Interviewer: The target is GD16088, from the melanogaster group, with this sequence: MAGQKEEILGCDFEVRGKLPKEAFELFAVVQANTLGLRGFITQVSEEKFKGRLEGEGKVIDAFKKFILAASEFVQAIKEFIIKNLKVIKEYTYKTFEIKVERK

The starting design is a 74-residue minibinder: SELVEEAKELLEKIIDAANAQKKRKARMYLRRFIRVVQKLGAEERMLLSFYLFPKALKVRLHAMEREAREKLNQ

Here is the predicted structure of the unmutated complex.
């Protein structure tokens, strides 16, 4: 039966800013997994990370708020953008992970 | 719970390894941390989130704090 009460949302996200790669990725992985979000994060340039988030909408919003409120990153983050937020039928990731982008 | 306490211990080990710039060790503890938190229920995750937020920020705050002070002419 499609249309469960507890909807799973999926989205893409981007974070722009000059951020320490290892520290930021570690914080994101720890925080997302603690919140029960799935997906990935990867660095695509010196000032840009992107990835996916899958989970409840309120939890996705909480993740964004935690990232932006973290004093370590608040002055370095220029943008945190959520794109293509939509209901998905099922999770496509088992955890939230750091991904090395090839190509 | 016993799992929550294990998760807290692993978090401290992640932070310690990260502060010591021991990347392989930090990744090892992170994998174990993820396995443990996957076993937690919603209430346990909420409890851990409140514990985690100030602890996780501590490692990263030192690097950003230095940059912020430089911007403030220090």
């Amino acid at each position: 039966m499609a249309g469960q009460k507890e909807e799973i949302l999926g989205c893409d996200f981007e974070v722009r800013g000059k951020l320490p790669k290892e520290a930021f990725e570690l914080f994101a992985v720890v925080q997302a997994n603690t919140l029960g979000l799935r997906g990935f994060i990867t660095q695509v340039s010196e000032e840009k990370f992107k990835g996916r988030l899958e989970g409840e909408g309120k939890v996705i919003d909480a993740f964004k708020k935690f990232i932006l409120a973290a004093s370590e990153f608040v002055q370095a983050i220029k943008e945190f953008i959520i794109k293509n937020l939509k209901v998905i039928k099922e999770y496509t990731y088992k955890t939230f992970e750091i991904k090395v982008e090839r190509k | 719970s016993e799992l929550v306490e294990e998760a807290k211990e692993l978090l401290e080990k992640i932070i310690d390894a990260a502060n010591a710039q021991k990347k392989r060790k930090a990744r090892m503890y992170l994998r174990r941390f993820i396995r443990v938190v996957q076993k937690l229920g919603a209430e346990e995750r909420m409890l851990l989130s409140f514990y985690l937020f100030p602890k996780a920020l501590k490692v990263r705050l030192h690097a950003m704090e230095r940059e912020a002070r430089e911007k403030l002419n220090q």

Designer: All the structures and binding effects we discuss are computed predictions, not laboratory measurements.

Interviewer: True or false: Leu52Val weakens the design's predicted binding to the target.

Designer: False, it is predicted to bind far more strongly. Leu52, on the binder's third helix, rests against target Val30, Gln31 and Thr34. Valine keeps only the Thr34 contact, but binder Ser49 gains a backbone hydrogen bond to target Gln31. A side chain that branches close to the backbone may let the helix sit more snugly. This mutant becomes the template, the design we build on and compare against.

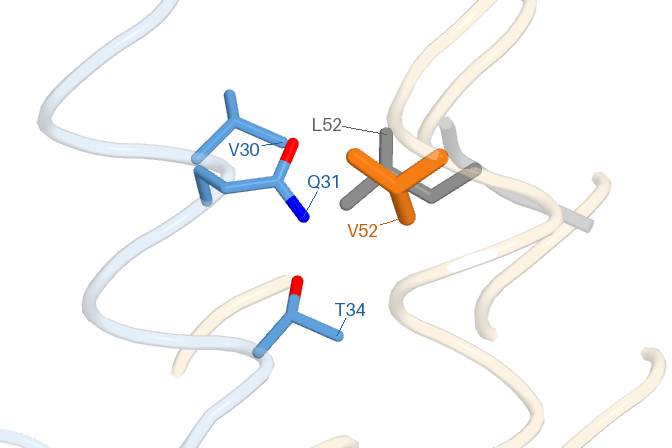
Leu52Val beside target Val30, Gln31 and Thr34, with the old side chain gray, the new one orange and target residues blue. Only one of the repeated predictions is pictured each time, with dashes for its possible hydrogen bonds; only those that persist from model to model count as bonds in the text.

Interviewer: Predict the effect of Arg45Tyr on complex formation.

Designer: Complex formation is predicted to be strongly disfavoured. Arg45, also on the binder's third helix, lies against Gly36 in a target loop. With tyrosine, the binder has no reliable placement, so there are no new contacts to interpret. Perhaps a rigid, neutral ring cannot replace a flexible, positively charged chain here.

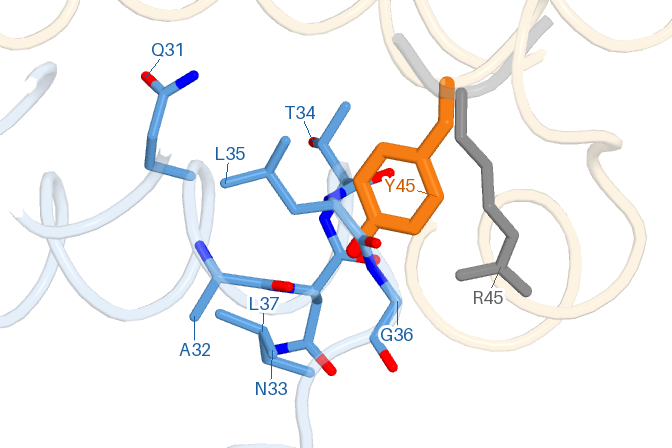
Arg45Tyr laid onto the template's pose, beside target residues Gln31 through Leu37.

Interviewer: Does Phe33Ala reduce binding to the target?

Designer: Yes, predicted binding falls sharply. Phe33 reaches from the binder's second helix to target Val30, and with alanine the complex can no longer be modelled with confidence. Cutting the ring back to a methyl group probably removes hydrophobic packing that the interface depends on.

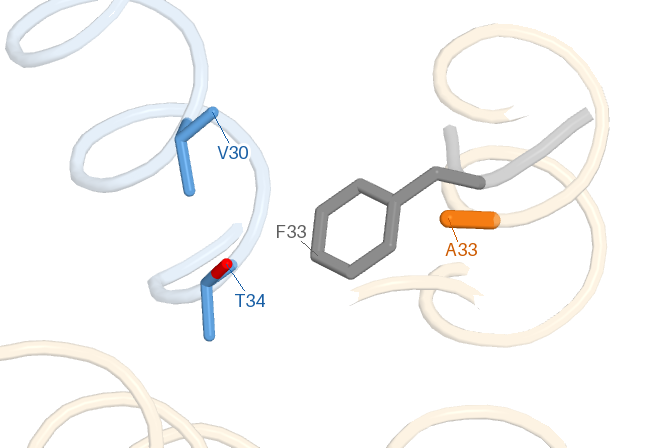
Phe33Ala with target Val30 and Thr34.

Interviewer: True or false: Ala56Met makes for a weaker binder in the predictions.

Designer: False, it is expected to be a much stronger one. Ala56, on the binder's third helix, touches only target Phe27. Methionine keeps that contact and extends to target Leu26 and Val30. Its long, flexible, nonpolar chain seems to fill space over this hydrophobic patch that alanine leaves empty. The substitution joins the template.

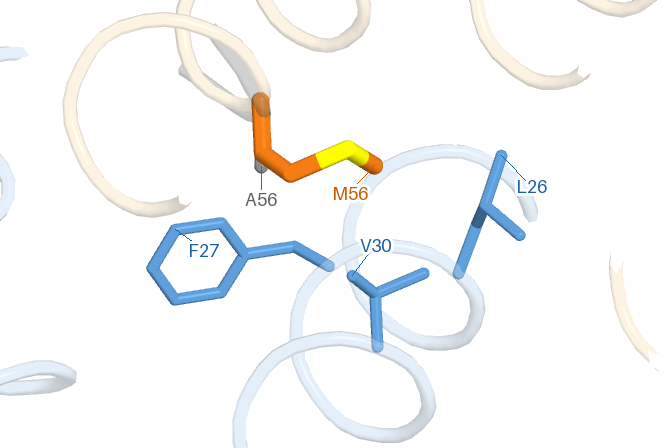
Ala56Met with target Leu26, Phe27 and Val30.

Interviewer: What do you predict for complex formation with Ala26Thr?

Designer: It is predicted to be disfavoured. Ala26, on the binder's second helix, has no consistent contact with the target, whereas threonine meets target Leu26. Binder Met46 also gains target Ala62, and binder Lys71 no longer sits near the like charge of target Lys18. Those changes all look helpful, so the contacts don't explain the loss. Alanine stays.

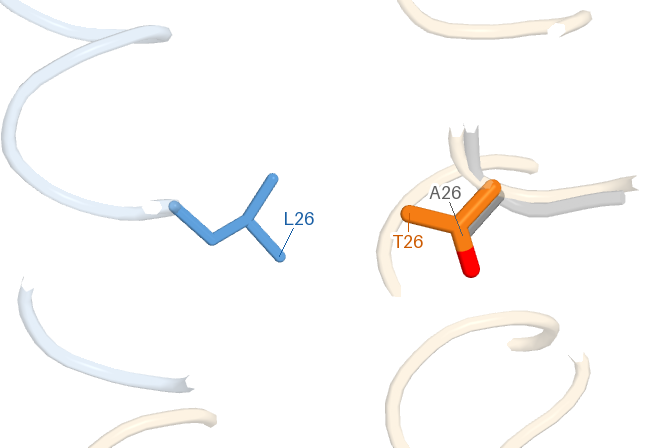
Ala26Thr with target Leu26.

Interviewer: Does Phe53Ile reduce binding?

Designer: Yes, modelled binding drops. From the binder's third helix, Phe53 spans target Phe27, Phe66, Ala69 and Ala70, while isoleucine reaches only Phe66. Binder Val52 picks up target Val30 and Gln31, but binder Ile34, Gln38 and Arg45 lose their respective contacts with target Thr95, Lys94 and Gly36. The broad ring appears to bridge the target's helices in a way that isoleucine cannot.

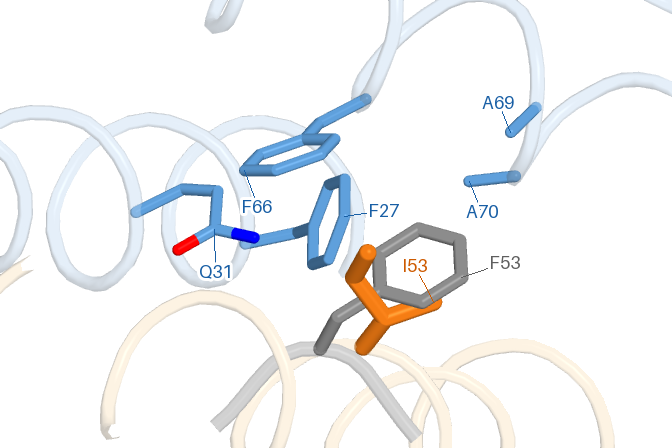
Phe53Ile with target Phe27, Gln31, Phe66, Ala69 and Ala70.

Interviewer: True or false: Ile34Gln weakens predicted binding.

Designer: True, the computed binding is weaker. Ile34, on the binder's second helix, nestles against target Asn33 and Thr95. Glutamine keeps Asn33, loses Thr95 and forms a hydrogen bond to the backbone of target Phe96. That bond may not repay the lost packing and the cost of stripping water from an amide.

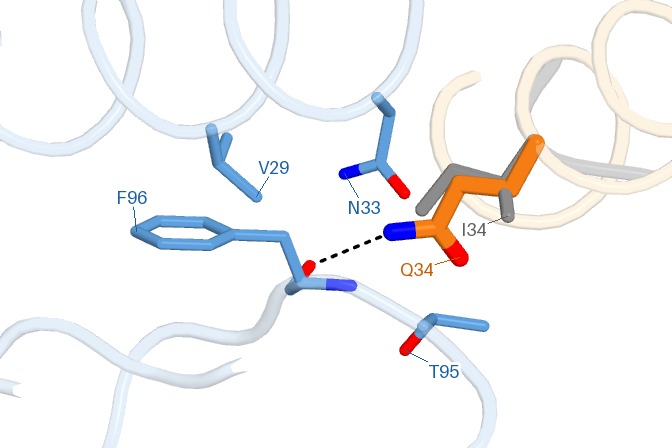
Ile34Gln with target Val29, Asn33, Thr95 and Phe96.

Interviewer: Predict how Phe33Leu affects complex formation.

Designer: It is predicted to be heavily disfavoured. Where phenylalanine sits firmly on target Val30, leucine only grazes it. Binder Val37 gains target Thr34, and binder Lys71 is no longer close to target Lys18, but neither change compensates. Taken with the alanine mutant, this suggests that being nonpolar is not enough, and that the position needs the ring's size or shape.

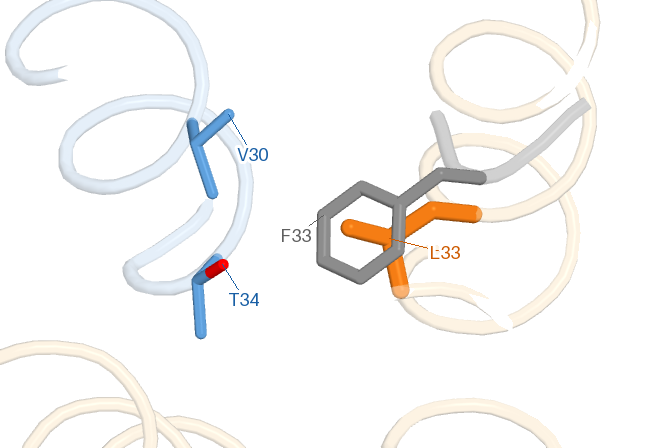
Phe33Leu with target Val30 and Thr34.

Interviewer: Does Phe50Tyr reduce binding to the target?

Designer: No, predicted binding holds. Either ring, on the binder's third helix, leans on target Phe66, and the mutant adds a contact between binder Met46 and target Ala62. The extra hydroxyl seems to be accommodated without contributing much, so the template keeps phenylalanine.

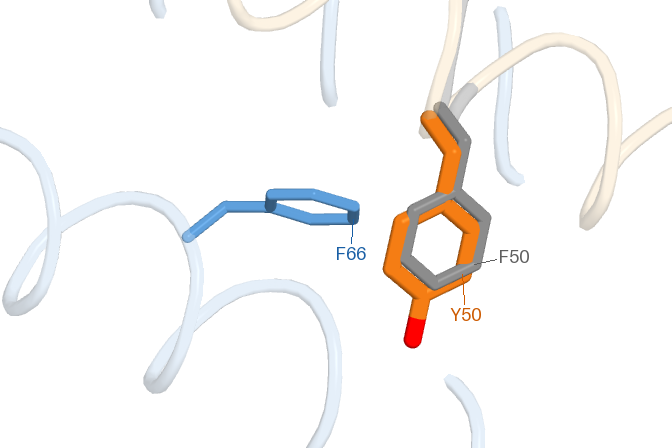
Phe50Tyr with target Phe66.

Interviewer: True or false: Arg45Lys is expected to give a weaker binder.

Designer: False; its predicted binding barely shifts. In the current template, arginine touches target Thr34 and Gly36, while lysine touches Leu35 and Gly36. Binder Phe53 gains target Gln31, and binder Glu67 loses target Pro20. Since lysine is tolerated and tyrosine is not, flexibility, positive charge or both may be what counts. Arginine remains.

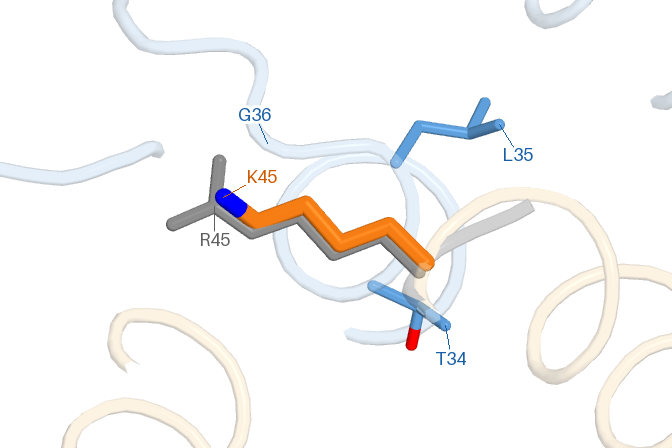
Arg45Lys with target Thr34, Leu35 and Gly36.

Interviewer: What is the prediction for complex formation with Arg60Leu?

Designer: Complex formation is predicted to be favoured. In the template, Arg60 on the binder's third helix contacts only target Ala23. Leucine settles among target Pro20, Ala23, Phe24 and Val74, and binder Phe53 gains target Gln31. The residues around the leucine are nonpolar, so they plausibly suit a compact hydrocarbon better than a charged group that prefers water. This mutant is the new template.

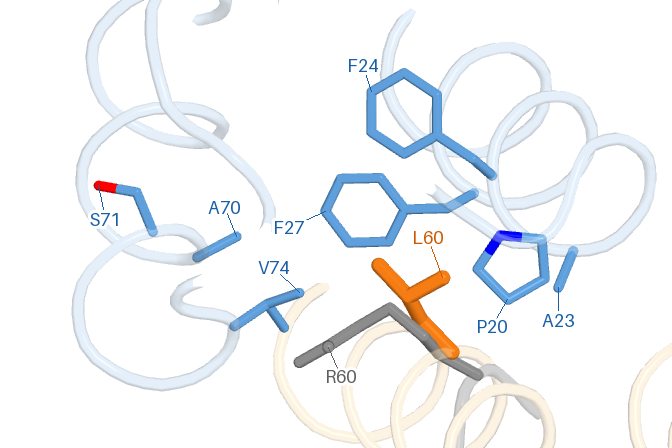
Arg60Leu with target residues including Pro20, Ala23, Phe24 and Val74.

Interviewer: Does Val52Ile reduce binding?

Designer: No, modelled binding stays level. Binder Val52 now only brushes target Val30, Gln31 and Thr34. Isoleucine makes fuller contact with Val30 and Thr34, and binder Val37 also reaches target Thr34, with no clear benefit. Valine and isoleucine both branch at the beta carbon, unlike leucine, so shape may matter more than size here. Valine is retained.

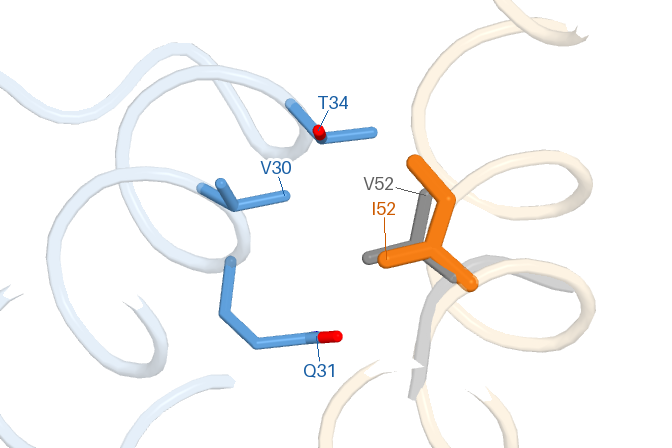
Val52Ile with target Val30, Gln31 and Thr34.

Interviewer: True or false: Lys23Asn weakens the modelled binding.

Designer: False; the prediction hardly moves. Lys23, on the binder's second helix, forms a salt bridge with target Glu22. Asparagine still touches that glutamate but gives up the charge pairing, and binder Arg45 loses target Thr34. Salt bridges open to water often contribute little, which may be the case here. The template is unchanged.

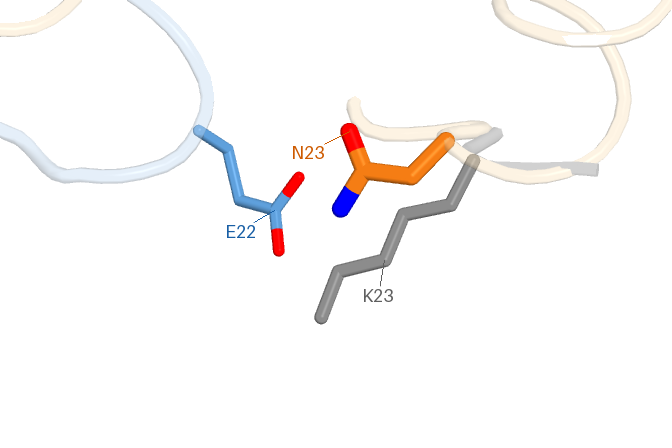
Lys23Asn with target Glu22.

Interviewer: Predict the effect of Phe50Glu on complex formation.

Designer: It is predicted to leave complex formation essentially unaffected. Glutamate scarcely reaches target Phe66, where the ring rests in the template. Binder Gln38 also loses its hydrogen bond to the backbone of target Lys94, and binder Arg45 loses target Thr34. The contact between the two rings is apparently dispensable, though there is no gain to carry forward.

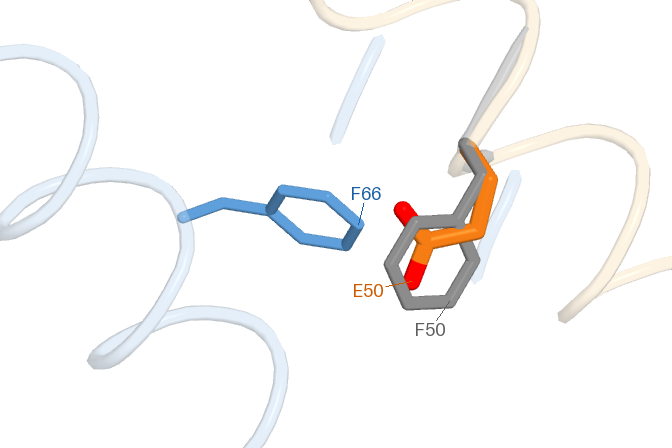
Phe50Glu with target Phe66.

Interviewer: Does Phe50Pro reduce binding to the target?

Designer: No, binding is expected to hold. Proline gives up target Phe66 and finds no lasting partner, and binder Met46 loses target Leu35. Meanwhile binder Leu30 and Val37 gain target Leu26 and Asn33 respectively, and binder Arg45 hydrogen bonds to the backbone of target Thr34. Proline usually strains a helix, but small adjustments may offset that here. The template keeps Phe50.

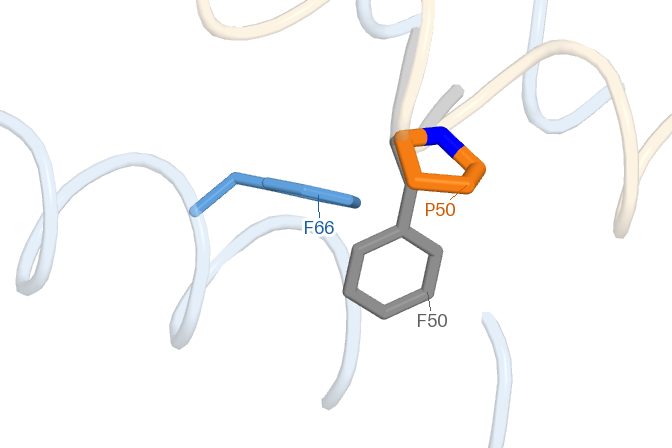
Phe50Pro with target Phe66.

Interviewer: True or false: Gln21Asn gives a weaker predicted binder.

Designer: False; computed binding is about the same. This position lies in a binder loop, and neither amide makes a consistent contact with the target. Shortening the side chain presumably leaves the interface alone, and the substitution is not adopted.

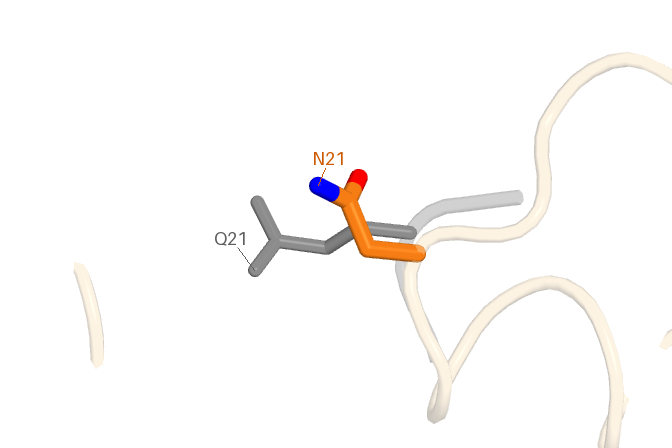
Gln21Asn, with no target residue near enough to be drawn.

Interviewer: What do you predict for complex formation with Gln38Trp?

Designer: It is predicted to be much the same. Gln38, on the binder's second helix, hydrogen bonds to the backbone of target Lys94. Tryptophan instead hydrogen bonds to target Asn33 and lies across target Gly36, Leu37, Arg38 and Thr95. Binder Leu30 gains target Leu26, and binder Val37 gains target Asn33 and Thr34. The contacts don't reveal why this wider footprint brings no advantage. Glutamine stays.

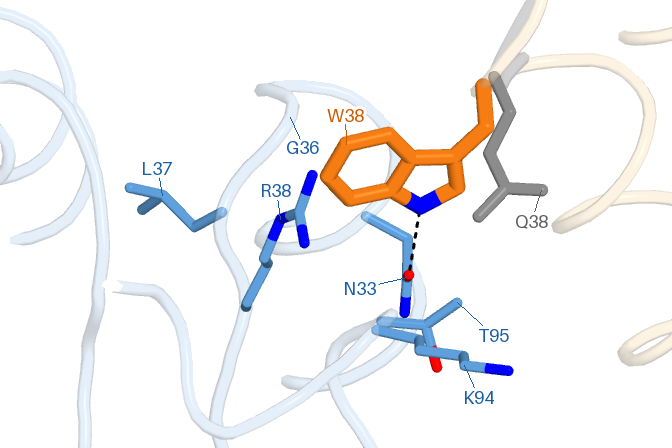
Gln38Trp with target Asn33, Gly36, Leu37, Arg38, Lys94 and Thr95.

Interviewer: Which design comes out best overall?

Designer: Leu52Val+Ala56Met+Arg60Leu, which is predicted to bind far better than the starting design. Its sequence is: SELVEEAKELLEKIIDAANAQKKRKARMYLRRFIRVVQKLGAEERMLLSFYVFPKMLKVLLHAMEREAREKLNQ

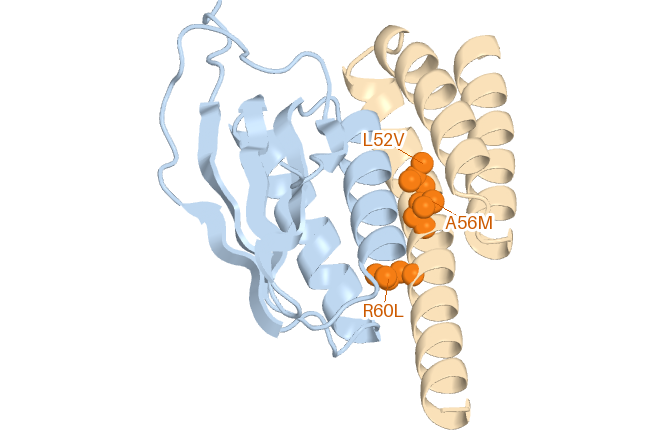
The whole final complex, with the target pale blue, the binder pale orange and the side chains of Leu52Val+Ala56Met+Arg60Leu as orange spheres.

Interviewer: So what does this target want from a binder?

Designer: The predictions favour well-fitted hydrophobic side chains on the binder's second and third helices. They favour aromatic rings at binder position 33, against target Val30, and at 53, between target Phe27 and Phe66. They also favour methionine at 56, over target Leu26, Phe27 and Val30, and leucine at 60, among target Pro20, Ala23, Phe24 and Val74. Around that core, the binder does best with valine or isoleucine at 52, isoleucine at 34, alanine at 26, and arginine or lysine at 45. Binder positions 21, 23, 38 and 50 tolerate the substitutions tried.

The predictions argue against giving the binder smaller, nonaromatic residues at 33 or 53, tyrosine at 45, leucine at 52, alanine at 56, arginine at 60, glutamine at 34 or threonine at 26. Extra contacts alone do not reliably help, and those the predictions favour most clearly come from nonpolar side chains filling out the target's hydrophobic surface.